Student: The target is a CBS domain-containing protein from Calditrichota.

Target sequence: MDSEKLRAPIHSLNPPTPICVNQEEKLKEVIKTMKDHHIGCVCVVDGQNKLQGIFSERDVLTRVVNKKLDTENTPVKEVMTPDPEYLFYDDEIAFALNRMHVGGFRHIPLLDLEGKPRGIISIKDIISYLIKHLKQTN

Starting binder: SSSEMSKRKFTSKEINEVLDYVQNNLDKLSDKQLFRIRMLLAGAKIRHGRVTSKVLYEILKTLGMV

The predicted pose of the binder on its target:
């Protein structure tokens, strides 16, 4: 497992299709969606399905619960991470490692060329990939 | 964390068992543990192409097992 394996495209990680929510959707409904689907992060999109932000379980804790926001009347765009770091679906795995290392991000959305979410990768997906390619056969 | 433990040589079987533990428990690890383990594994891949005994010790330390 050398640097050549890190030049493989990100889709070799089998990133799941992200759950997307509209940026005007109220926090109560967004949090319910995350809970019902057992997911730690959603992509926040506009009316044309273009990525506007990400919203995570960490954001629920730090920006909603700890701030005691009115979840029924506050749209997710007010507490999301706007303009998130992203990659394209066909970018190399090495770019994801670099972005997560430098930025400390838990999740990176993967976009098509129209700016629409096609996938999302997490730090756990990267760890699983590294383990798979570092396990010893001896 | 003992300096004696940091010098231990781990077998391939022991290394794989720790890696399997990490894989099977990813949802139970804290953010700090996840970021540290990712850094250690990425470094191992880039610098050595394998998990060394030193890297494994650091993973065990991160897991609270040493």
């Amino acid at each position: 497992m050398d640097s050549e394996k890190l030049r493989a495209p990100i889709h070799s990680l089998n990133p799941p299709t992200p759950i997307c929510v509209n940026q005007e959707e109220k926090l109560k409904e967004v949090i319910k969606t995350m809970k019902d689907h057992h997911i730690g992060c959603v992509c926040v999109v506009d009316g044309q399905n273009k990525l506007q932000g990400i919203f995570s379980e960490r954001d629920v804790l730090t920006r909603v619960v700890n701030k005691k926001l009115d979840t029924e009347n506050t749209p997710v765009k007010e507490v999301m991470t706007p303009d998130p770091e992203y990659l394209f679906y066909d970018d190399e795995i090495a770019f994801a490692l670099n972005r997560m290392h430098v930025g400390g991000f838990r999740h990176i959305p993967l976009l098509d060329l129209e700016g629409k979410p096609r996938g999302i990768i997490s730090i756990k997906d990267i760890i699983s990939y590294l383990i798979k390619h570092l396990k010893q056969t001896n | 964390s003992s300096s004696e433990m940091s010098k231990r040589k781990f077998t391939s079987k022991e290394i794989n068992e720790v890696l399997d533990y990490v894989q099977n428990n990813l949802d139970k690890l804290s953010d700090k543990q996840l970021f540290r383990i990712r850094m250690l594994l990425a470094g191992a891949k880039i610098r050595h192409g394998r998990v060394t005994s030193k890297v494994l010790y650091e993973i065990l330390k991160t897991l609270g097992m040493v």

Tutor: All structures and effects here come from a prediction model, so real binding may differ.

Student: Could changing the binder's methionine 39 to glutamate weaken the interaction with the target?

Tutor: Unlikely; it is predicted to strengthen it. Met39, in helix 3, has no steady contact with the target, whereas Glu39 rests against the target's His101 and hydrogen-bonds to it. The binder's Arg38 loses touch with target Met100, but giving the histidine a polar partner seems to outweigh that. This candidate becomes the template, the design that further changes are made on and compared with.

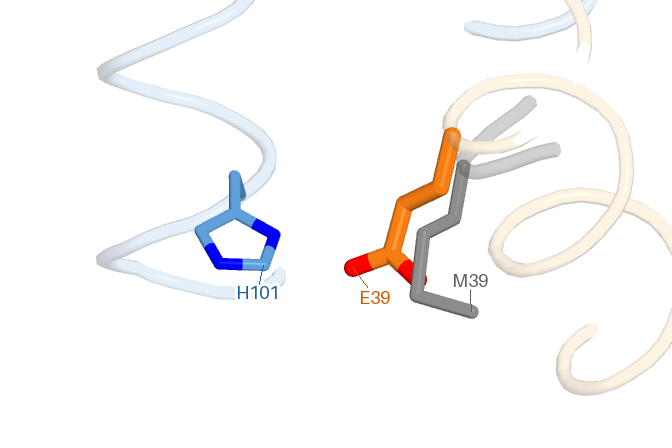
Methionine 39 to glutamate beside target His101, with the old side chain gray, the new one orange and target residues blue. Each close-up shows one of several predicted models, with close polar atoms joined by dashes; the text goes by what most predictions agree on, which may be fewer bonds.

Student: Would a candidate changing lysine 45 to leucine outcompete the template?

Tutor: Yes, the model suggests it would. Lys45, in helix 3, lies against the target's Lys5, Leu130 and Leu134. Leu45 meets Leu6 and Leu134 instead, and the binder's Leu19 and Ala44 also reach Leu134. A hydrophobic side chain probably suits this leucine-rich patch better than a positive charge near another lysine. The template takes on Leu45.

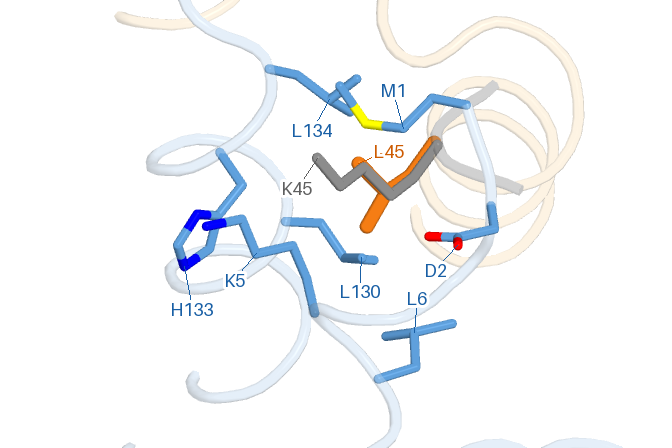
Lysine 45 to leucine, with target residues including Lys5, Leu6, Leu130 and Leu134.

Student: Is changing leucine 26 to proline expected to increase affinity?

Tutor: No; a decrease is expected. Leu26, in helix 2, touches the target's Lys124 and Ile127, and proline keeps only Lys124. The binder's Gln23 shifts from target Ser128 to Ile131, giving up its hydrogen bond, and Leu19 leaves target Leu134. Proline lacks a backbone hydrogen-bond donor and may distort the helix here. Leu26 stays.

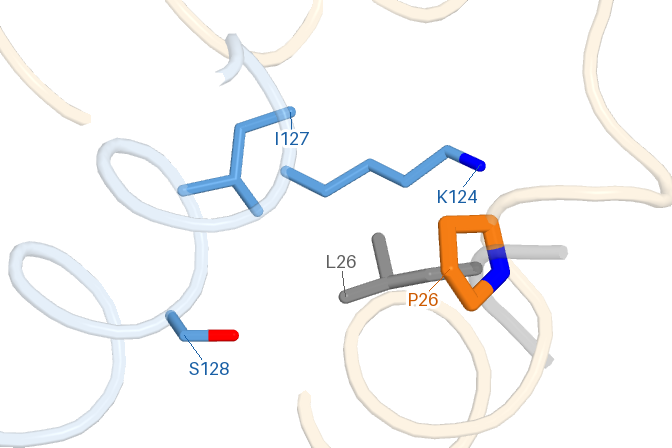
Leucine 26 to proline, with target Lys124, Ile127 and Ser128.

Student: If we change leucine 34 to valine, do we lose affinity?

Tutor: Yes, predicted affinity falls. From helix 3, Leu34 spans the target's Ile123, Lys124 and Ile127, but valine reaches only Ile123. The binder's Phe35 also loses target Arg106, and its Ile37 loses Ile127. Valine is probably too short to fill this space, and it favors helices less. We keep Leu34.

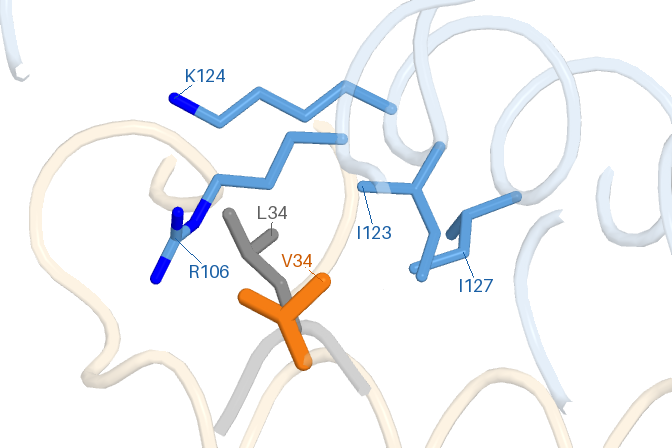
Leucine 34 to valine, with target Arg106, Ile123, Lys124 and Ile127.

Student: True or false: changing lysine 13 to glutamine and aspartate 20 to glutamate would cost some binding.

Tutor: False; predicted binding is retained. Both sit in helix 2. Lys13 only grazes the target's Asn138, and glutamine has no lasting contact. Glu20 preserves the salt bridge from Asp20 to target Lys135, so either acid appears to serve. With no gain, the template stands.

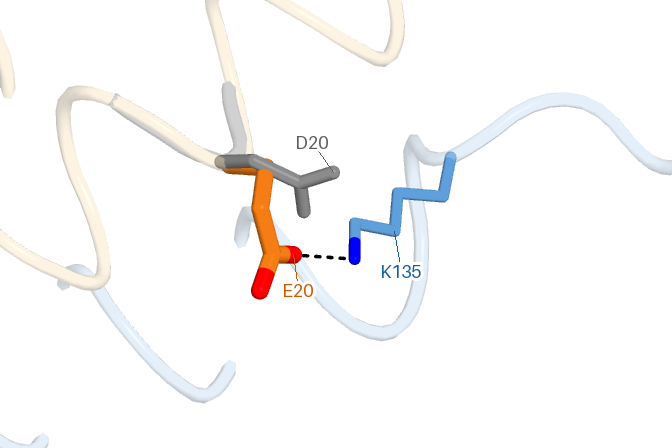
Aspartate 20 to glutamate beside target Lys135.

Student: Could changing serine 12 to aspartate weaken the interaction?

Tutor: Unlikely; it should stay similar in the model. Ser12, in helix 2, hydrogen-bonds to the target's Gln136. Aspartate still leans on that residue without the bond, which suggests the bond is worth little. The change is not adopted.

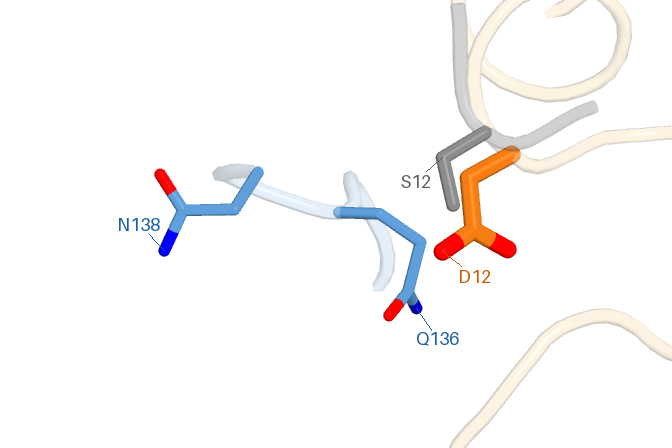
Serine 12 to aspartate, with target Gln136 and Asn138.

Student: Would a candidate changing serine 12 to asparagine and glutamine 23 to serine outcompete the template?

Tutor: Plausibly not; their predictions look evenly matched. Asn12 stays against the target's Gln136 but hydrogen-bonds to the backbone of Thr137 instead. In helix 2, Ser23 loses the bond that Gln23 makes to target Ser128, and only brushes Ser128 and Ile131. The binder's Phe35 also leaves target Arg106. Either these contacts matter little or the changes offset each other. Neither change is kept.

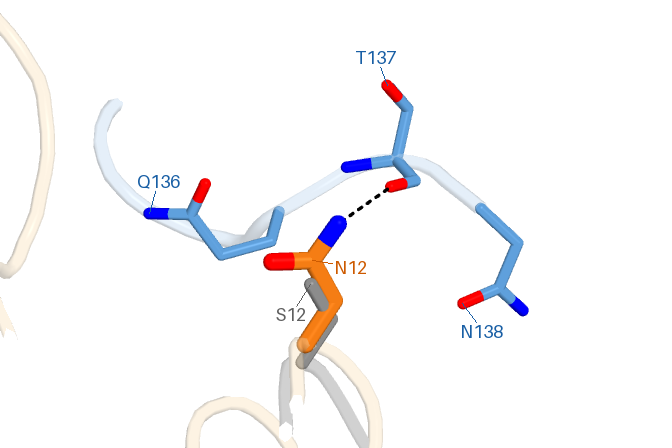
Serine 12 to asparagine, with target Gln136, Thr137 and Asn138.

Student: Is changing isoleucine 37 to arginine, together with leucine 41 to isoleucine, expected to increase affinity?

Tutor: No; a large decrease is expected. In the template's helix 3, Ile37 touches the target's Ile127, while Leu41 sits against Leu130, Ile131 and Leu134. The model cannot place this candidate reliably, so there are no new contacts to read. Arginine may bring charge into a hydrophobic surface, and isoleucine may have the wrong shape, but their effects cannot be separated. Both are dropped.

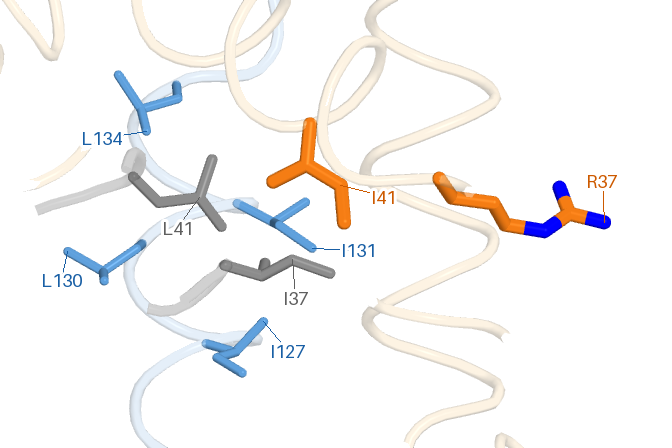
Isoleucine 37 to arginine and leucine 41 to isoleucine, overlaid on the template's pose with target Ile127, Leu130, Ile131 and Leu134.

Student: If we change serine 12 to glycine, do we lose affinity?

Tutor: No, affinity is predicted to hold. Glycine gives up serine's hydrogen bond and scarcely reaches the target's Gln136. As with aspartate and asparagine, the side chain here seems to matter little, perhaps because it faces the loose end of the target chain. The template is unchanged.

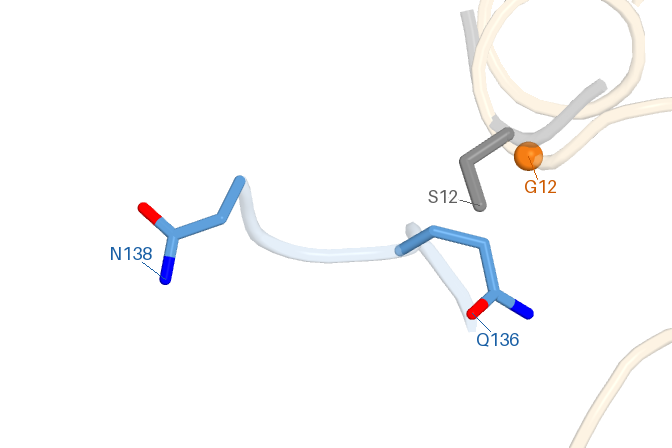
Serine 12 to glycine, with target Gln136 and Asn138.

Student: True or false: changing leucine 19 to valine and isoleucine 37 to leucine would cost some binding.

Tutor: True, the model predicts a loss. Leu19, in helix 2, touches the target's Ile131, Leu134 and Lys135; valine misses Leu134. Leu37 hardly meets target Ile127, where Ile37 sits snugly. The binder's Ser12 and Asn16 also ease away from target Gln136 and Lys135, respectively. Looser packing is a plausible cause, though neither change can be blamed alone. Leu19 and Ile37 remain.

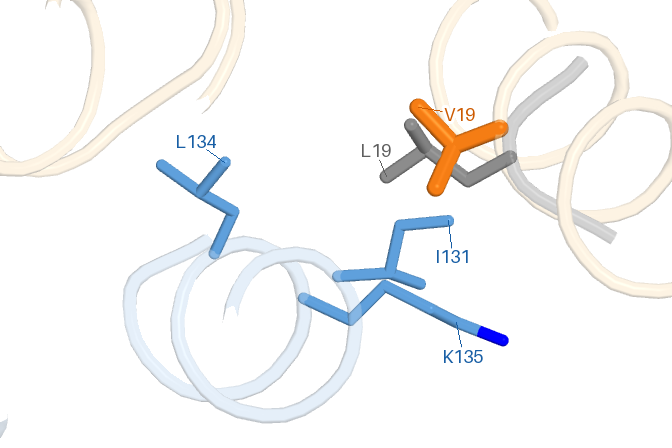
Leucine 19 to valine, with target Ile131, Leu134 and Lys135.

Student: Could changing asparagine 16 to aspartate weaken the interaction?

Tutor: Unlikely; the predicted strength is about the same. Asn16, in helix 2, lies against the target's Lys135 and Gln136 and hydrogen-bonds to the Gln136 backbone. Aspartate packs less against Gln136 but keeps that bond and adds bonding to Thr137, including its backbone. Extra bonds at an exposed edge may do little more than replace water. Asn16 stays.

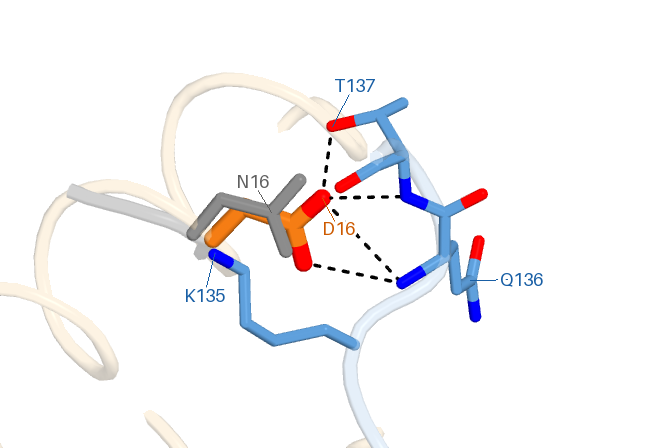
Asparagine 16 to aspartate, with target Lys135, Gln136 and Thr137.

Student: Would a candidate changing serine 12 to lysine and arginine 38 to leucine outcompete the template?

Tutor: Yes, it is predicted to. Lys12 touches the target's Gln136 without serine's hydrogen bond. In helix 3, Leu38 keeps arginine's contacts with target His101, Ile123, Ile126 and Ile127 but loses Leu97, while the binder's Glu39 settles against His101. Removing a charge from among the isoleucines could explain the gain, given how tolerant position 12 appears, but neither change is tested alone. Both enter the template.

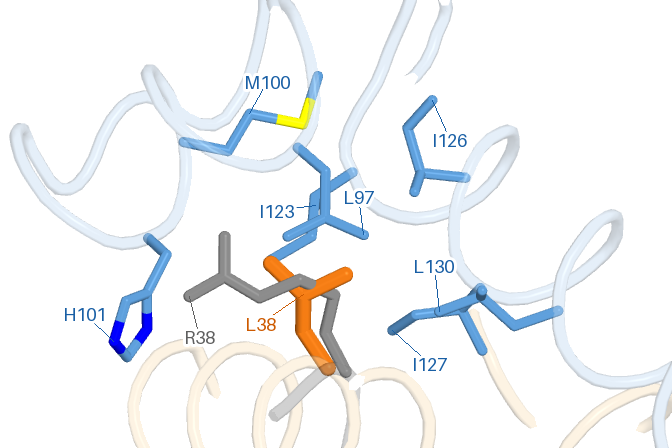
Arginine 38 to leucine, with target residues including Leu97, His101, Ile123, Ile126 and Ile127.

Student: Is changing valine 51 to leucine expected to increase affinity?

Tutor: No; no change is expected. Either side chain touches the target's Leu134 from this binder loop. The binder's Leu38 gains target Leu97, while Ala44 and Leu45 lose target Leu134 and Ser3, respectively. The extra bulk seems only to reshuffle contacts, so Val51 stays.

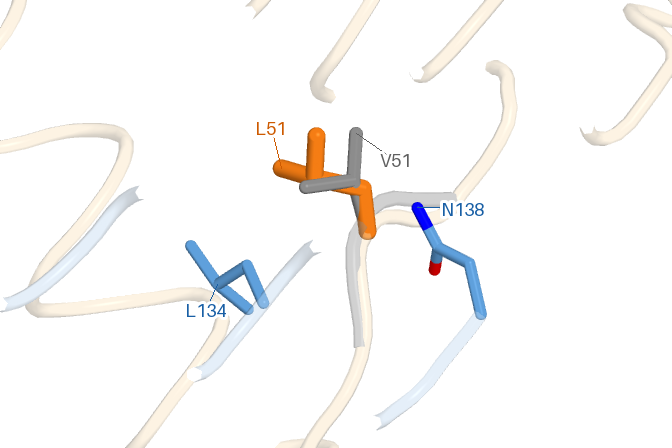
Valine 51 to leucine, with target Leu134 and Asn138.

Student: If we change phenylalanine 35 to methionine and leucine 38 to proline, do we lose affinity?

Tutor: No, modelled affinity is kept. Phe35, in helix 3, covers the target's Met100, Gly104, Phe105, Arg106 and Ile123; methionine retains only Gly104. Pro38 keeps Ile123 and Ile127, trading His101 and Ile126 for Leu97. The binder's Glu39 hydrogen-bonds to His101 and Leu34 reaches Arg106, but packing on target Ile127 and Ile131 thins elsewhere. The contacts do not explain why these losses and a proline within a helix are tolerated. Neither change is carried forward.

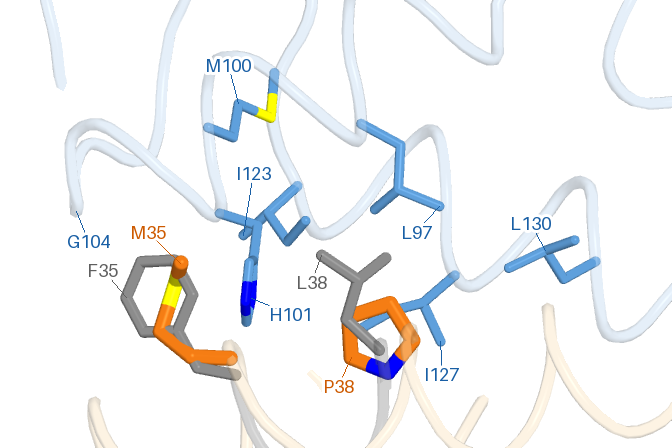
Phenylalanine 35 to methionine and leucine 38 to proline, with target residues including Leu97, Met100, Gly104, Ile123 and Ile127.

Student: True or false: changing isoleucine 15 and leucine 26 both to lysine would cost some binding.

Tutor: False; binding is expected to hold. In helix 2, Ile15 just skims the target's Gln136, whereas Lys15 rests on Asn138, and the binder's Lys12 and Asn16 shift toward Asn138 too. Lys26 keeps target Lys124, loses Ile127 and hydrogen-bonds to Ser128. Since proline also loses Ile127, its penalty may owe more to the backbone, although the new bonds could be compensating here. The template stays as it is.

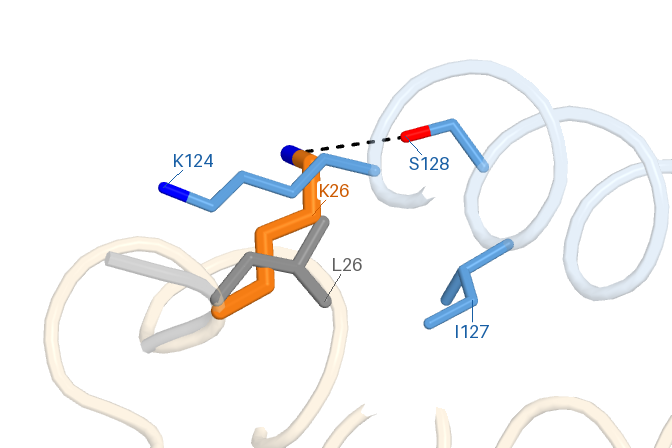
Leucine 26 to lysine, with target Lys124, Ile127 and Ser128.

Student: Could changing isoleucine 46 to threonine weaken the interaction?

Tutor: Unlikely; the prediction stays similar. Ile46, in helix 3, touches the target's Met1 and Leu6, while threonine only grazes Leu6. The binder's Leu45 leaves target Ser3 and Leu38 picks up Leu97. Packing from position 46 at the start of the target chain appears dispensable. Ile46 remains.

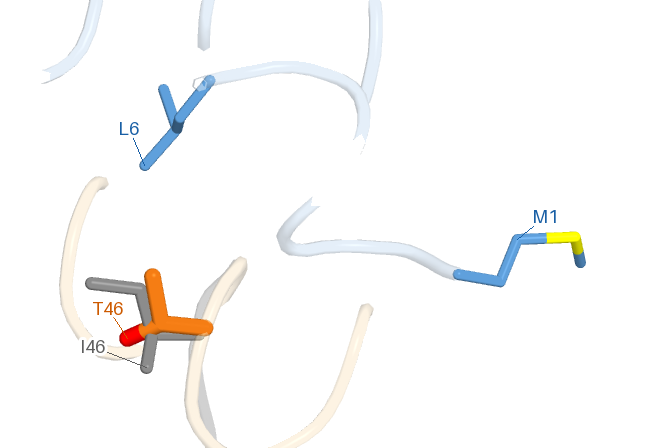
Isoleucine 46 to threonine, with target Met1 and Leu6.

Student: Would a candidate changing leucine 19 to methionine outcompete the template?

Tutor: Plausibly not; the model rates them about equal. Met19 keeps the target's Ile131 and Lys135 but loses Leu134, and the binder's Leu38 gains target Leu97. Valine misses Leu134 too, so that loss alone probably does not explain the drop with Val19 and Leu37. Leu19 is kept.

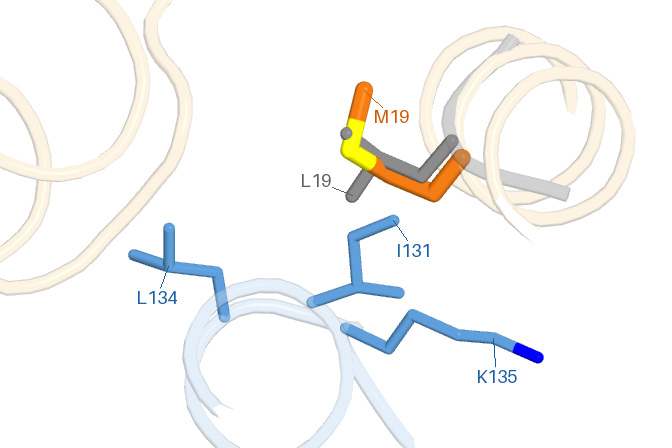
Leucine 19 to methionine, with target Ile131, Leu134 and Lys135.

Student: Which design is best overall?

Tutor: The template carrying Lys12, Leu38, Glu39 and Leu45. It is predicted to bind far better than the starting design, with a confidently modelled interface.

Final binder: SSSEMSKRKFTKKEINEVLDYVQNNLDKLSDKQLFRILELLAGALIRHGRVTSKVLYEILKTLGMV

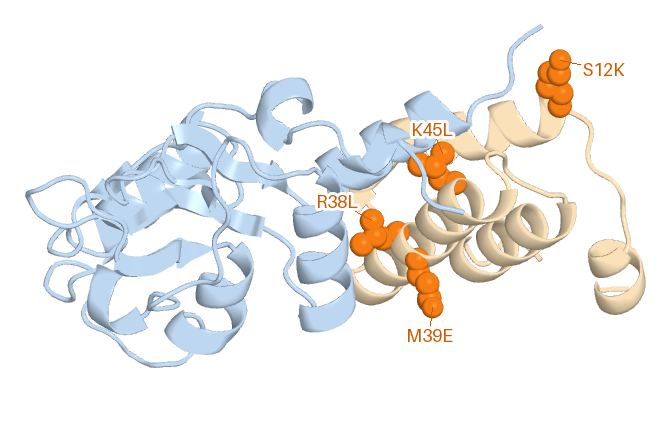
The final complex, with the target pale blue, the binder pale orange and side chains that differ from the start as orange spheres.

Student: What does this target want from a binder?

Tutor: The predictions favor hydrophobic cover along the target helix bearing Ile123, Ile126, Ile127, Leu130, Ile131 and Leu134. The binder's Leu34, Ile37, Leu38, Leu41 and Leu45 supply it from helix 3, helped by Val22 and by leucine or methionine at 19. Position 45 favors leucine over lysine, and 39 favors glutamate beside target His101. Around this core, the binder's acids at 20, 27 and 31 pair with target Lys135, Lys124 and Arg106, though their worth is untested. Binder positions 12, 16, 46 and 51 look tolerant.

The predictions argue against proline at 26, shortening Leu34 to valine, pairing Val19 with Leu37 and, most strongly, pairing Arg37 with Ile41.